# Substitutions in a minibinder against a Streptomyces DinB protein

The surface this minibinder covers is made of several helical stretches and a connecting loop, with a tryptophan, small alanines and serines, and a scattering of arginines. It belongs to a DinB family protein from Streptomyces varsoviensis.

Target sequence: MAELPARCRGLLAGHTGYERHPDLGWTPAGYVSHITDNLRNWAERLAGARLSGAVDVPGYDPDLVAEGRSYNRIAPAAALWSLERAADAWASSVTAALDAGTVLRHAERGAQRAEDVARNNAHDGHHHLWDIQRILRYAGRPKV

The 71-residue starting binder: MAKEMLEKLKKLLKEMAEFLGFDADELPENLDAEQLALAVGQLMPGEAGIKFVQKVLKKIKEIEEEEEEES

Backbone model:
């Protein structure tokens, strides 16, 4: 997880960050912003559960968030700045939750330990690095 | 007038980041008001952050549209 901001910065270097792939809904900078929002949402959920005990975790619609936060319009520099702050906040929140043995209750998934949340967020972060790479490889293909 | 209003809004967004505990000097240089609103708005998770961003973006649009109509 701590490596995600540097990897995103490296991938976006030399690119506009506004490239599109026909099968993906957001720009590369938009996927960076999605990672940021996911990290901040889960950091807040872990803190809430730690401070008040088990907390039910509702799902959210990422397409509505993308519209509300204009994922397809954010510039890489702005998105990367936000991700770097979110990664720091996430690291602090997950450490506190692990030390406390925090458990969350998801309405659909049941009980989740802090280590399960951290593992899932690492997986989701790497999945979105893959999305960014797909967009950039597609946009960089030679035209015949 | 619209340029001055947008510069005041950018200053307020940077001050808000500092009140939230983040160093505004580390923000990328030359972000316009829209990009600052998007970046600073992500410091606030959930619905409250989305509502904040939407309100600021609406205000920016109104400022720009008022200038366009006056042109």
């Amino acid at each position: 997880m701590a490596e995600l901001p540097a990897r995103c910065r490296g991938l976006l270097a030399g690119h506009t960050g506004y490239e599109r792939h026909p099968d993906l809904g957001w720009t590369p900078a938009g996927y960076v912003s999605h990672i940021t929002d996911n990290l901040r949402n889960w950091a807040e959920r872990l803190a809430g559960a730690r401070l008040s005990g088990a907390v039910d975790v509702p799902g959210y619609d990422p397409d509505l968030v993308a519209e509300g936060r204009s994922y397809n319009r954010i510039a890489p520099a702005a998105a990367l700045w936000s991700l770097e702050r979110a990664a720091d906040a996430w690291a602090s929140s997950v450490t506190a939750a692990l030390d406390a043995g925090t458990v969350l209750r998801h309405a659909e998934r049941g009980a989740q330990r802090a280590e399960d949340v951290a593992r899932n967020n690492a997986h989701d972060g790497h999945h979105h690095l893959w999305d960014i790479q797909r967009i950039l490889r597609y946009a960089g293909r030679p035209k015949v | 007038m619209a340029k001055e209003m947008l510069e005041k809004l950018k200053k307020l967004l940077k001050e808000m980041a500092e009140f939230l505990g983040f160093d505004a000097d580390e923000l990328p240089e030359n972000l316009d008001a829209e990009q600052l609103a998007l970046a600073v708005g992500q410091l606030m998770p959930g619905e409250a952050g989305i509502k904040f961003v939407q309100k600021v973006l609406k205000k920016i649009k109104e400022i720009e549209e008022e200038e366009e109509e006056e042109s």

All structures and binding changes here are computed, not measured. Each mutant is compared with the parent, the best design up to that point.

At the start, a binder loop lies over the target's Trp81 and Arg85. The binder's second helix reaches from target Arg73 to Ser33 and Asp37, and its third helix rests on target Val65, Gly68 and Arg69.

## P28Q

P28Q scores level with the parent, which stays. In the binder loop, Pro28 lies against the target's Ala77 and Trp81, while glutamine keeps only Ala77. Binder Phe22 and Asp23 pick up contacts with Trp81, which may compensate.

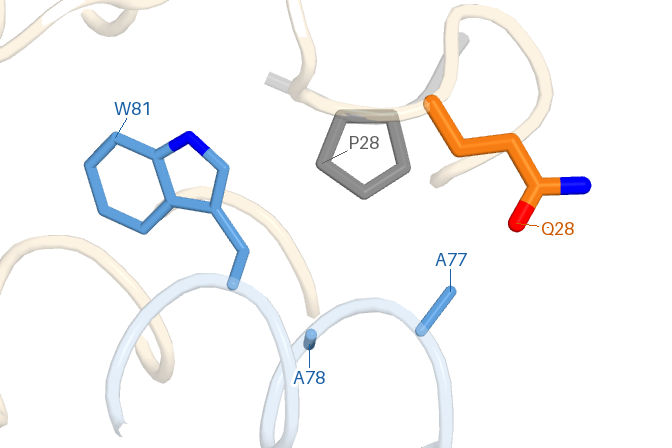
P28Q beside Ala77, Ala78 and Trp81, with the old side chain gray, the new one orange and target residues blue. Only one of the repeated predictions is pictured each time, with dashes for its possible hydrogen bonds; only those that persist from model to model count as bonds in the text.

## F22Y + L27V

Together, F22Y and L27V give a predicted loss and are dropped. Both loop positions keep their target partners, Arg85 for Tyr22 and Trp81 for Val27, although binder Ile50 slips off target Val65. The shorter valine may cover the tryptophan less well, but this pair cannot assign blame.

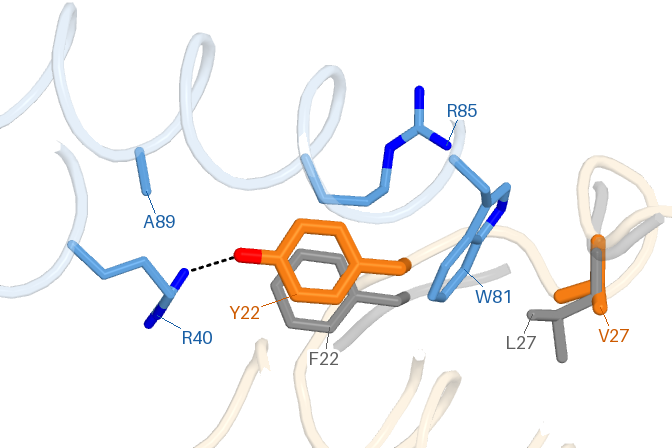
F22Y + L27V with the target's Arg40, Trp81, Arg85 and Ala89.

## L27V + V40P

L27V with V40P scores far below the parent, and no reliable bound arrangement emerges. Binder Val40 only grazes target Trp81, but it sits within the second helix. Proline lacks a backbone NH and could distort that helix, adding to any cost of shortening Leu27.

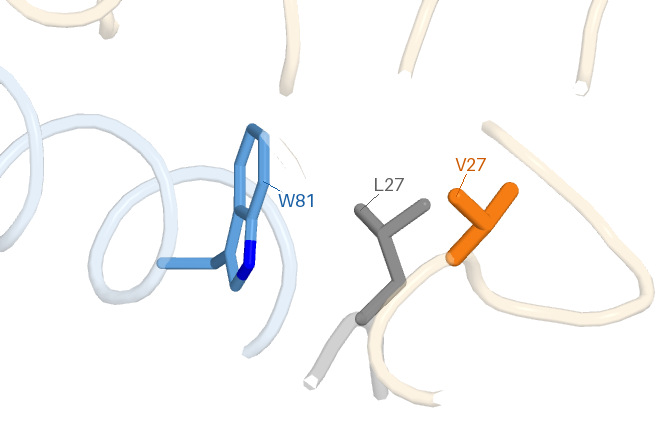
L27V, overlaid on the parent's pose, next to target Trp81.

## E26S + E69A

E26S + E69A brings a predicted gain and becomes the parent. In the binder loop, Ser26 gives up glutamate's salt bridge to target Arg85, keeps the backbone hydrogen bond to Trp81 and adds another bond to that tryptophan. A short polar side chain may fit better here. Binder position 69, in the third helix, has no lasting target contact either way, though its contribution cannot be separated.

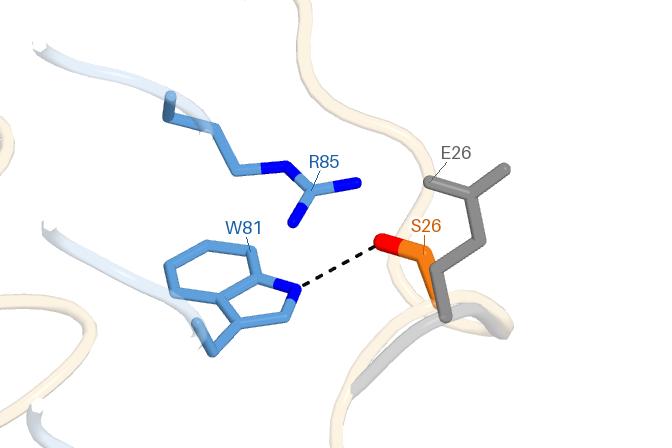
E26S near the target's Trp81 and Arg85.

## G46T

G46T scores above the parent and is carried forward. Early in the binder's third helix, glycine's backbone hydrogen bond to target Arg69 gives way to a threonine hydrogen bond with Arg40. Binder Met44 also bonds to Arg40 through its backbone, while Gln42 and Leu43 gain packing on target Arg69 and Ser82, respectively. Ile50 loses target Val65, but the new hydroxyl seems to help seat the surrounding segment.

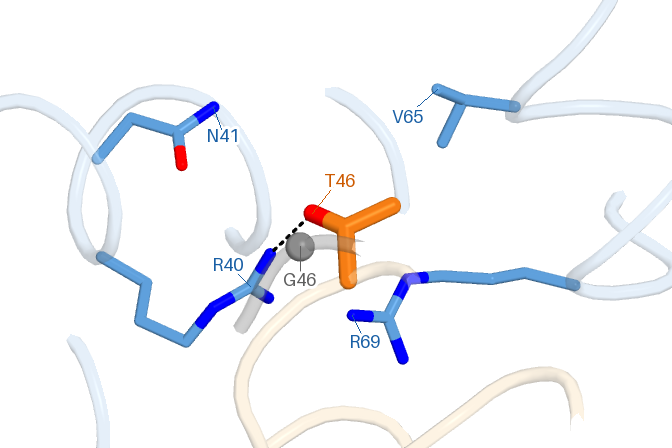
G46T among target Arg40, Asn41, Val65 and Arg69.

## F22S + A39F

A large predicted loss follows F22S + A39F, so the parent stands. Serine abandons the packing that binder Phe22 makes on target Trp81 and Arg85. In the second helix, Phe39 still touches target Ala78 and Trp81 but loses alanine's backbone hydrogen bond to Ser82. Removing a ring from the loop and forcing one into a close fit could both hurt.

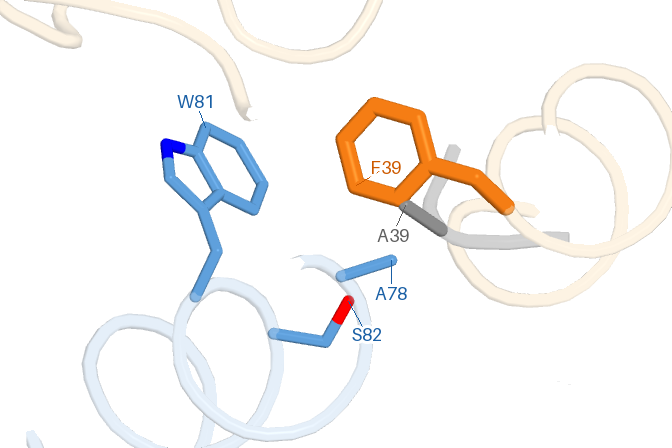
A39F against the target's Ala78, Trp81 and Ser82.

## F22Y

On its own, F22Y makes no appreciable predicted difference and is not kept. Tyrosine packs on target Trp81 and Arg85 as phenylalanine does, so the extra hydroxyl appears tolerated, though binder Gln42 drops a hydrogen bond to target Ser33. This points toward L27V in the earlier F22Y + L27V loss, with the caveat that the parent has since changed.

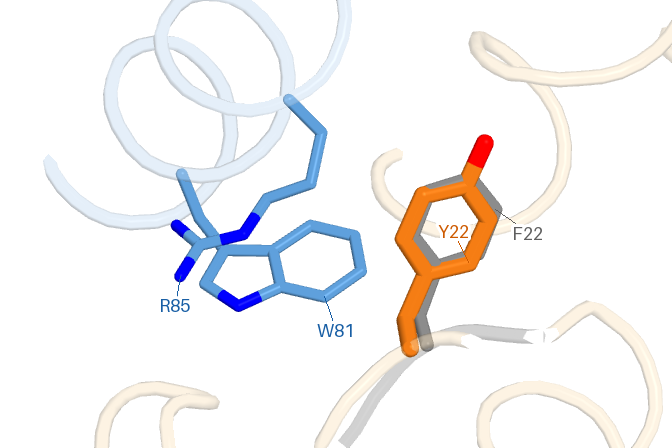
F22Y alongside target Trp81 and Arg85.

## A39M + I50L

The A39M + I50L mutant falls far below the parent and is set aside. Met39 retains the target's Ala78, Trp81 and Ser82, and Leu50 retains Gly68 and Arg69. Elsewhere, binder Gln42 loses a hydrogen bond to target Ser33, and Ser26 gains one to Arg85. These shifts hardly explain the drop, although methionine may crowd a space sized for alanine.

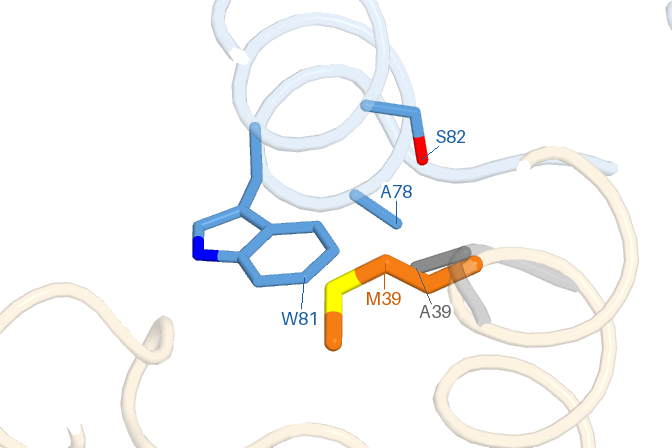
A39M with target Ala78, Trp81 and Ser82.

## K59R

With K59R, predicted binding is essentially unchanged, and lysine stays. This position in the binder's third helix makes no persistent target contact with either side chain, and the positive charge is conserved.

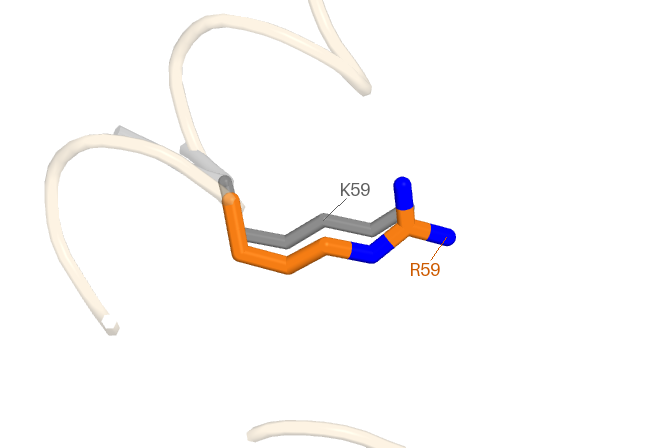
K59R, with no target residue near enough to draw.

## F22P + I50S

F22P + I50S produces a large predicted loss and is discarded. Binder Pro22 leaves target Trp81 and Arg85, while Ser50 keeps Gly68 but no longer reaches Arg69. Binder Asp23 forms a salt bridge with Arg85 without rescuing the mutant. Both substitutions remove nonpolar bulk, so lost packing is a plausible cause.

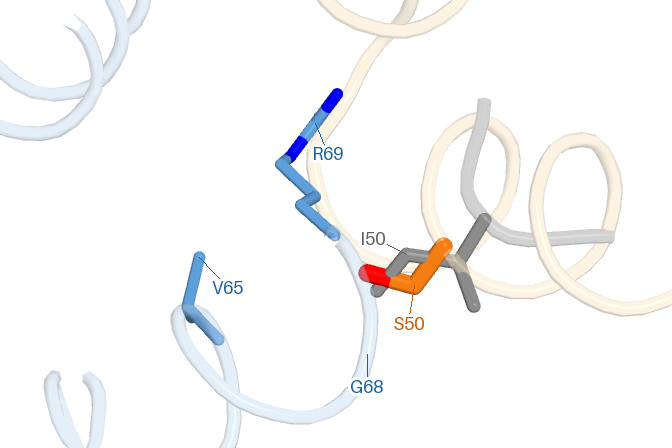
I50S by the target's Val65, Gly68 and Arg69.

## L27Y + L43I

L27Y paired with L43I lands far below the parent, which is retained. Tyr27 still meets target Trp81, but neighboring binder Ser26 loses its backbone hydrogen bond there. At the end of the second helix, Ile43 holds target Trp81 and Arg85 and lets go of Ser82. A larger ring in the loop, or a side chain branching closer to the backbone, may upset the fit around the tryptophan.

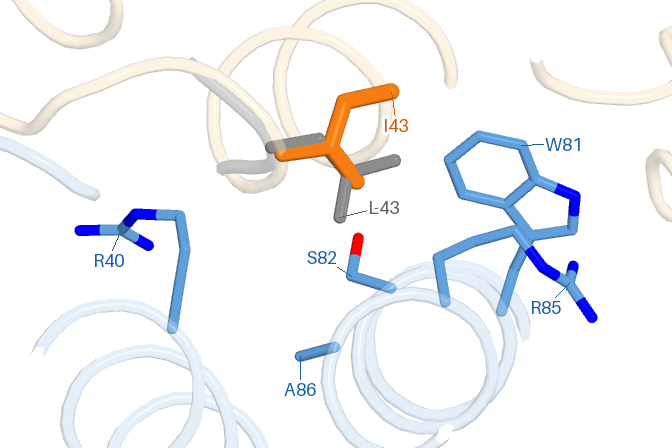
L43I amid target Arg40, Trp81, Ser82, Arg85 and Ala86.

## M1S + K8E

M1S + K8E yields a predicted gain and takes over as the parent. Neither the binder's first residue nor position 8 in its first helix holds a steady target contact, before or after, so contacts do not explain the result. Extra negative charge might suit this arginine-rich surface, but that is conjecture.

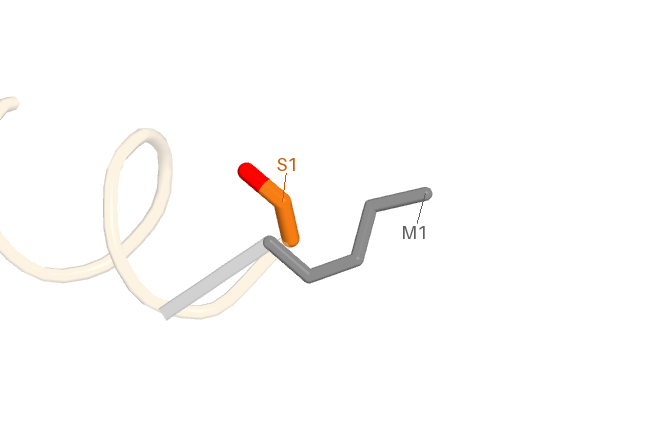
M1S, with no target residue close enough to show.

## Q42Y + G49W

Q42Y + G49W scores far below the parent, with no dependable docking predicted, and is dropped. From the second helix, binder Gln42 hydrogen-bonds to target Ser33, Asp37 and Arg40 and packs against Thr36, Arg69 and Ser82. Gly49, in the third helix, just brushes Arg69. Either new aromatic ring could be too bulky for its place.

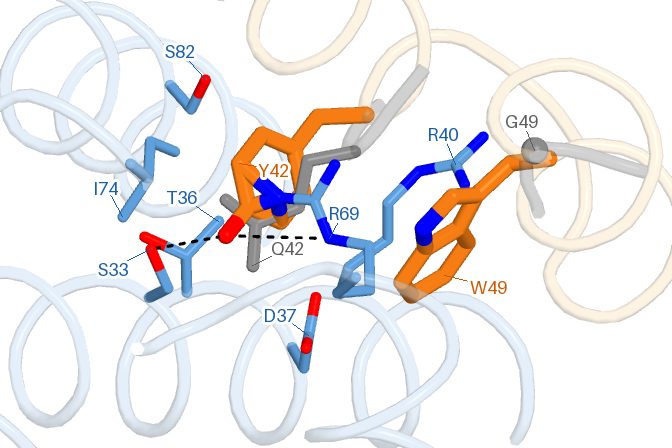
Q42Y + G49W with target Ser33, Thr36, Asp37, Arg40, Arg69, Ile74 and Ser82.

## Q35D + Q42E

For Q35D + Q42E the predicted loss is large, and both glutamines stay. In the second helix, Asp35 gains a salt bridge to target Arg73 but gives up the hydrogen bond to that residue's backbone and the packing on Ile74. Glu42 bonds to target Ser33 and Ser82 but loses Asp37, Thr36 and the Ser33 backbone bond, along with Arg69.

Glutamine's amide can donate hydrogen bonds, which a carboxylate cannot, and Asp37 should repel glutamate. Either effect could outweigh the new salt bridges at Arg73.

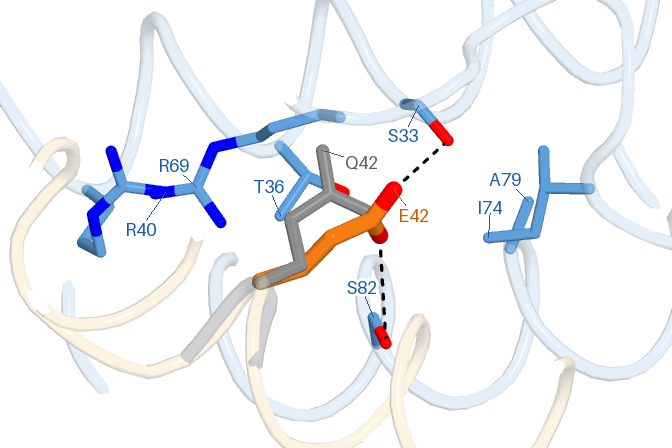
Q42E surrounded by target Ser33, Thr36, Arg40, Arg69, Ile74 and Ser82.

## F22L + L43I

F22L + L43I scores below the parent and is not adopted. Binder Leu22 still touches target Trp81 and Arg85, and Ile43 keeps both of those plus Ser82. With the partners unchanged, shape may be the issue: leucine lacks a flat ring, and isoleucine branches differently. Both L43I mutants lose ground, but neither isolates it.

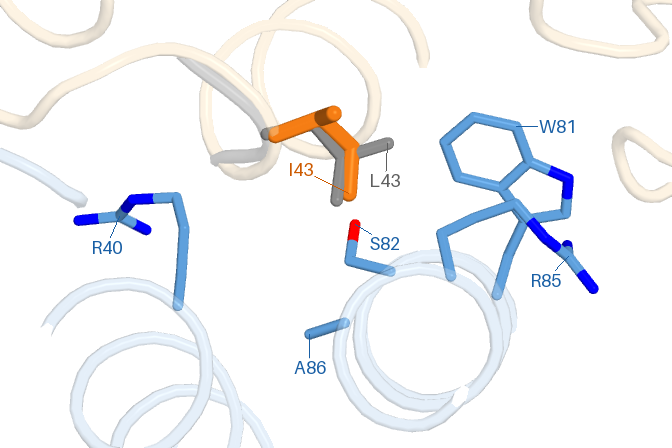
L43I beside the target's Arg40, Trp81, Ser82, Arg85 and Ala86.

## Q42W

Q42W alone causes a large predicted loss, leaving the parent in place. Tryptophan packs on target Thr36, Arg69 and Ser82 and keeps the backbone bond to Arg40, but the hydrogen bonds to Ser33 and Asp37 vanish. Binder Ala39 also loses target Ala78 and Ser82, and Phe22 loses Trp81. The ring probably pries the helix away, and this polar pocket seems to need a slim amide, consistent with the tyrosine and glutamate mutants.

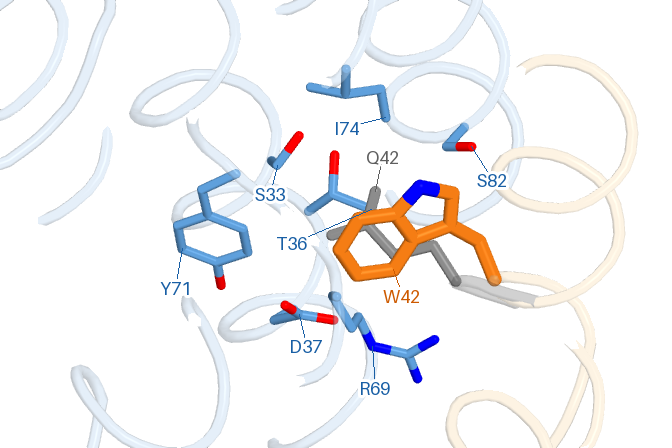
Q42W among target Ser33, Thr36, Asp37, Arg69, Tyr71, Ile74 and Ser82.

## L38M + A39N

L38M + A39N comes in far below the parent and is not kept. Met38 trades target Ser70 for Arg73 while holding Ile74. Asn39 hydrogen-bonds to target Ser82 but leaves Trp81, and binder Gln35 loses Ile74 and its bonds to the backbone of Arg73 and Ala75. The second helix appears to shift. Every larger residue tried at position 39 accompanies a large predicted loss, though always with another substitution.

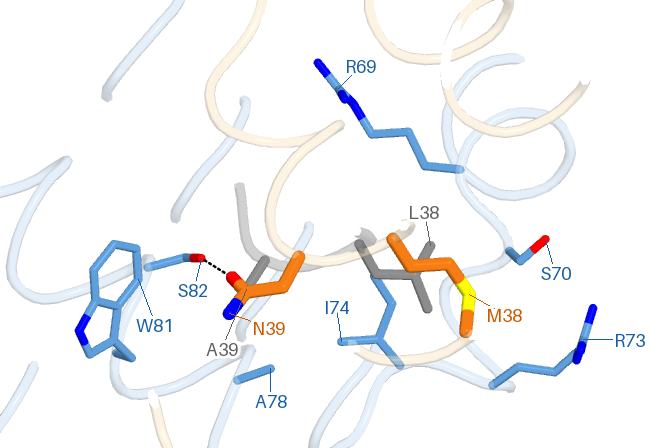
L38M + A39N with target Arg69, Ser70, Arg73, Ile74, Ala78, Trp81 and Ser82.

## What this target wants from a binder

The best design carries M1S, K8E, E26S, G46T and E69A. It scores far above the start, and its interface is predicted with confidence.

Final sequence: SAKEMLEELKKLLKEMAEFLGFDADSLPENLDAEQLALAVGQLMPTEAGIKFVQKVLKKIKEIEEEEEAES

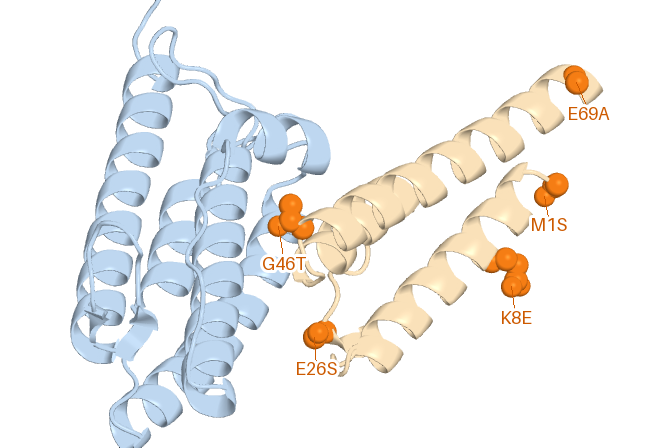
The final complex, with the target pale blue, the binder pale orange and side chains that differ from the start as orange spheres.

The predictions favor glutamine at binder position 42, bonding to target Ser33 and Asp37, and threonine at 46, reaching Arg40. Single substitutions support both. Paired substitutions suggest serine at 26 beside target Trp81, and glutamine at 35 against the backbone of Arg73 and Ala75.

Around target Trp81 and Arg85, the modelled preference is for phenylalanine or tyrosine at binder position 22, leucines at 27 and 43, and a small alanine at 39. Binder Leu38 on target Ile74, and Ile50 on Gly68 and Arg69, complete the packing. These choices rest mostly on paired substitutions and are less certain. Binder positions 28 and 59 tolerate the changes tried.

The predictions argue against bulk at 39 or 42, proline within the second helix, stripping nonpolar side chains from 22 and 50, and trading the interface glutamines for acids. Despite the target's many arginines, they favor close fit and well-placed hydrogen bonds over added salt bridges.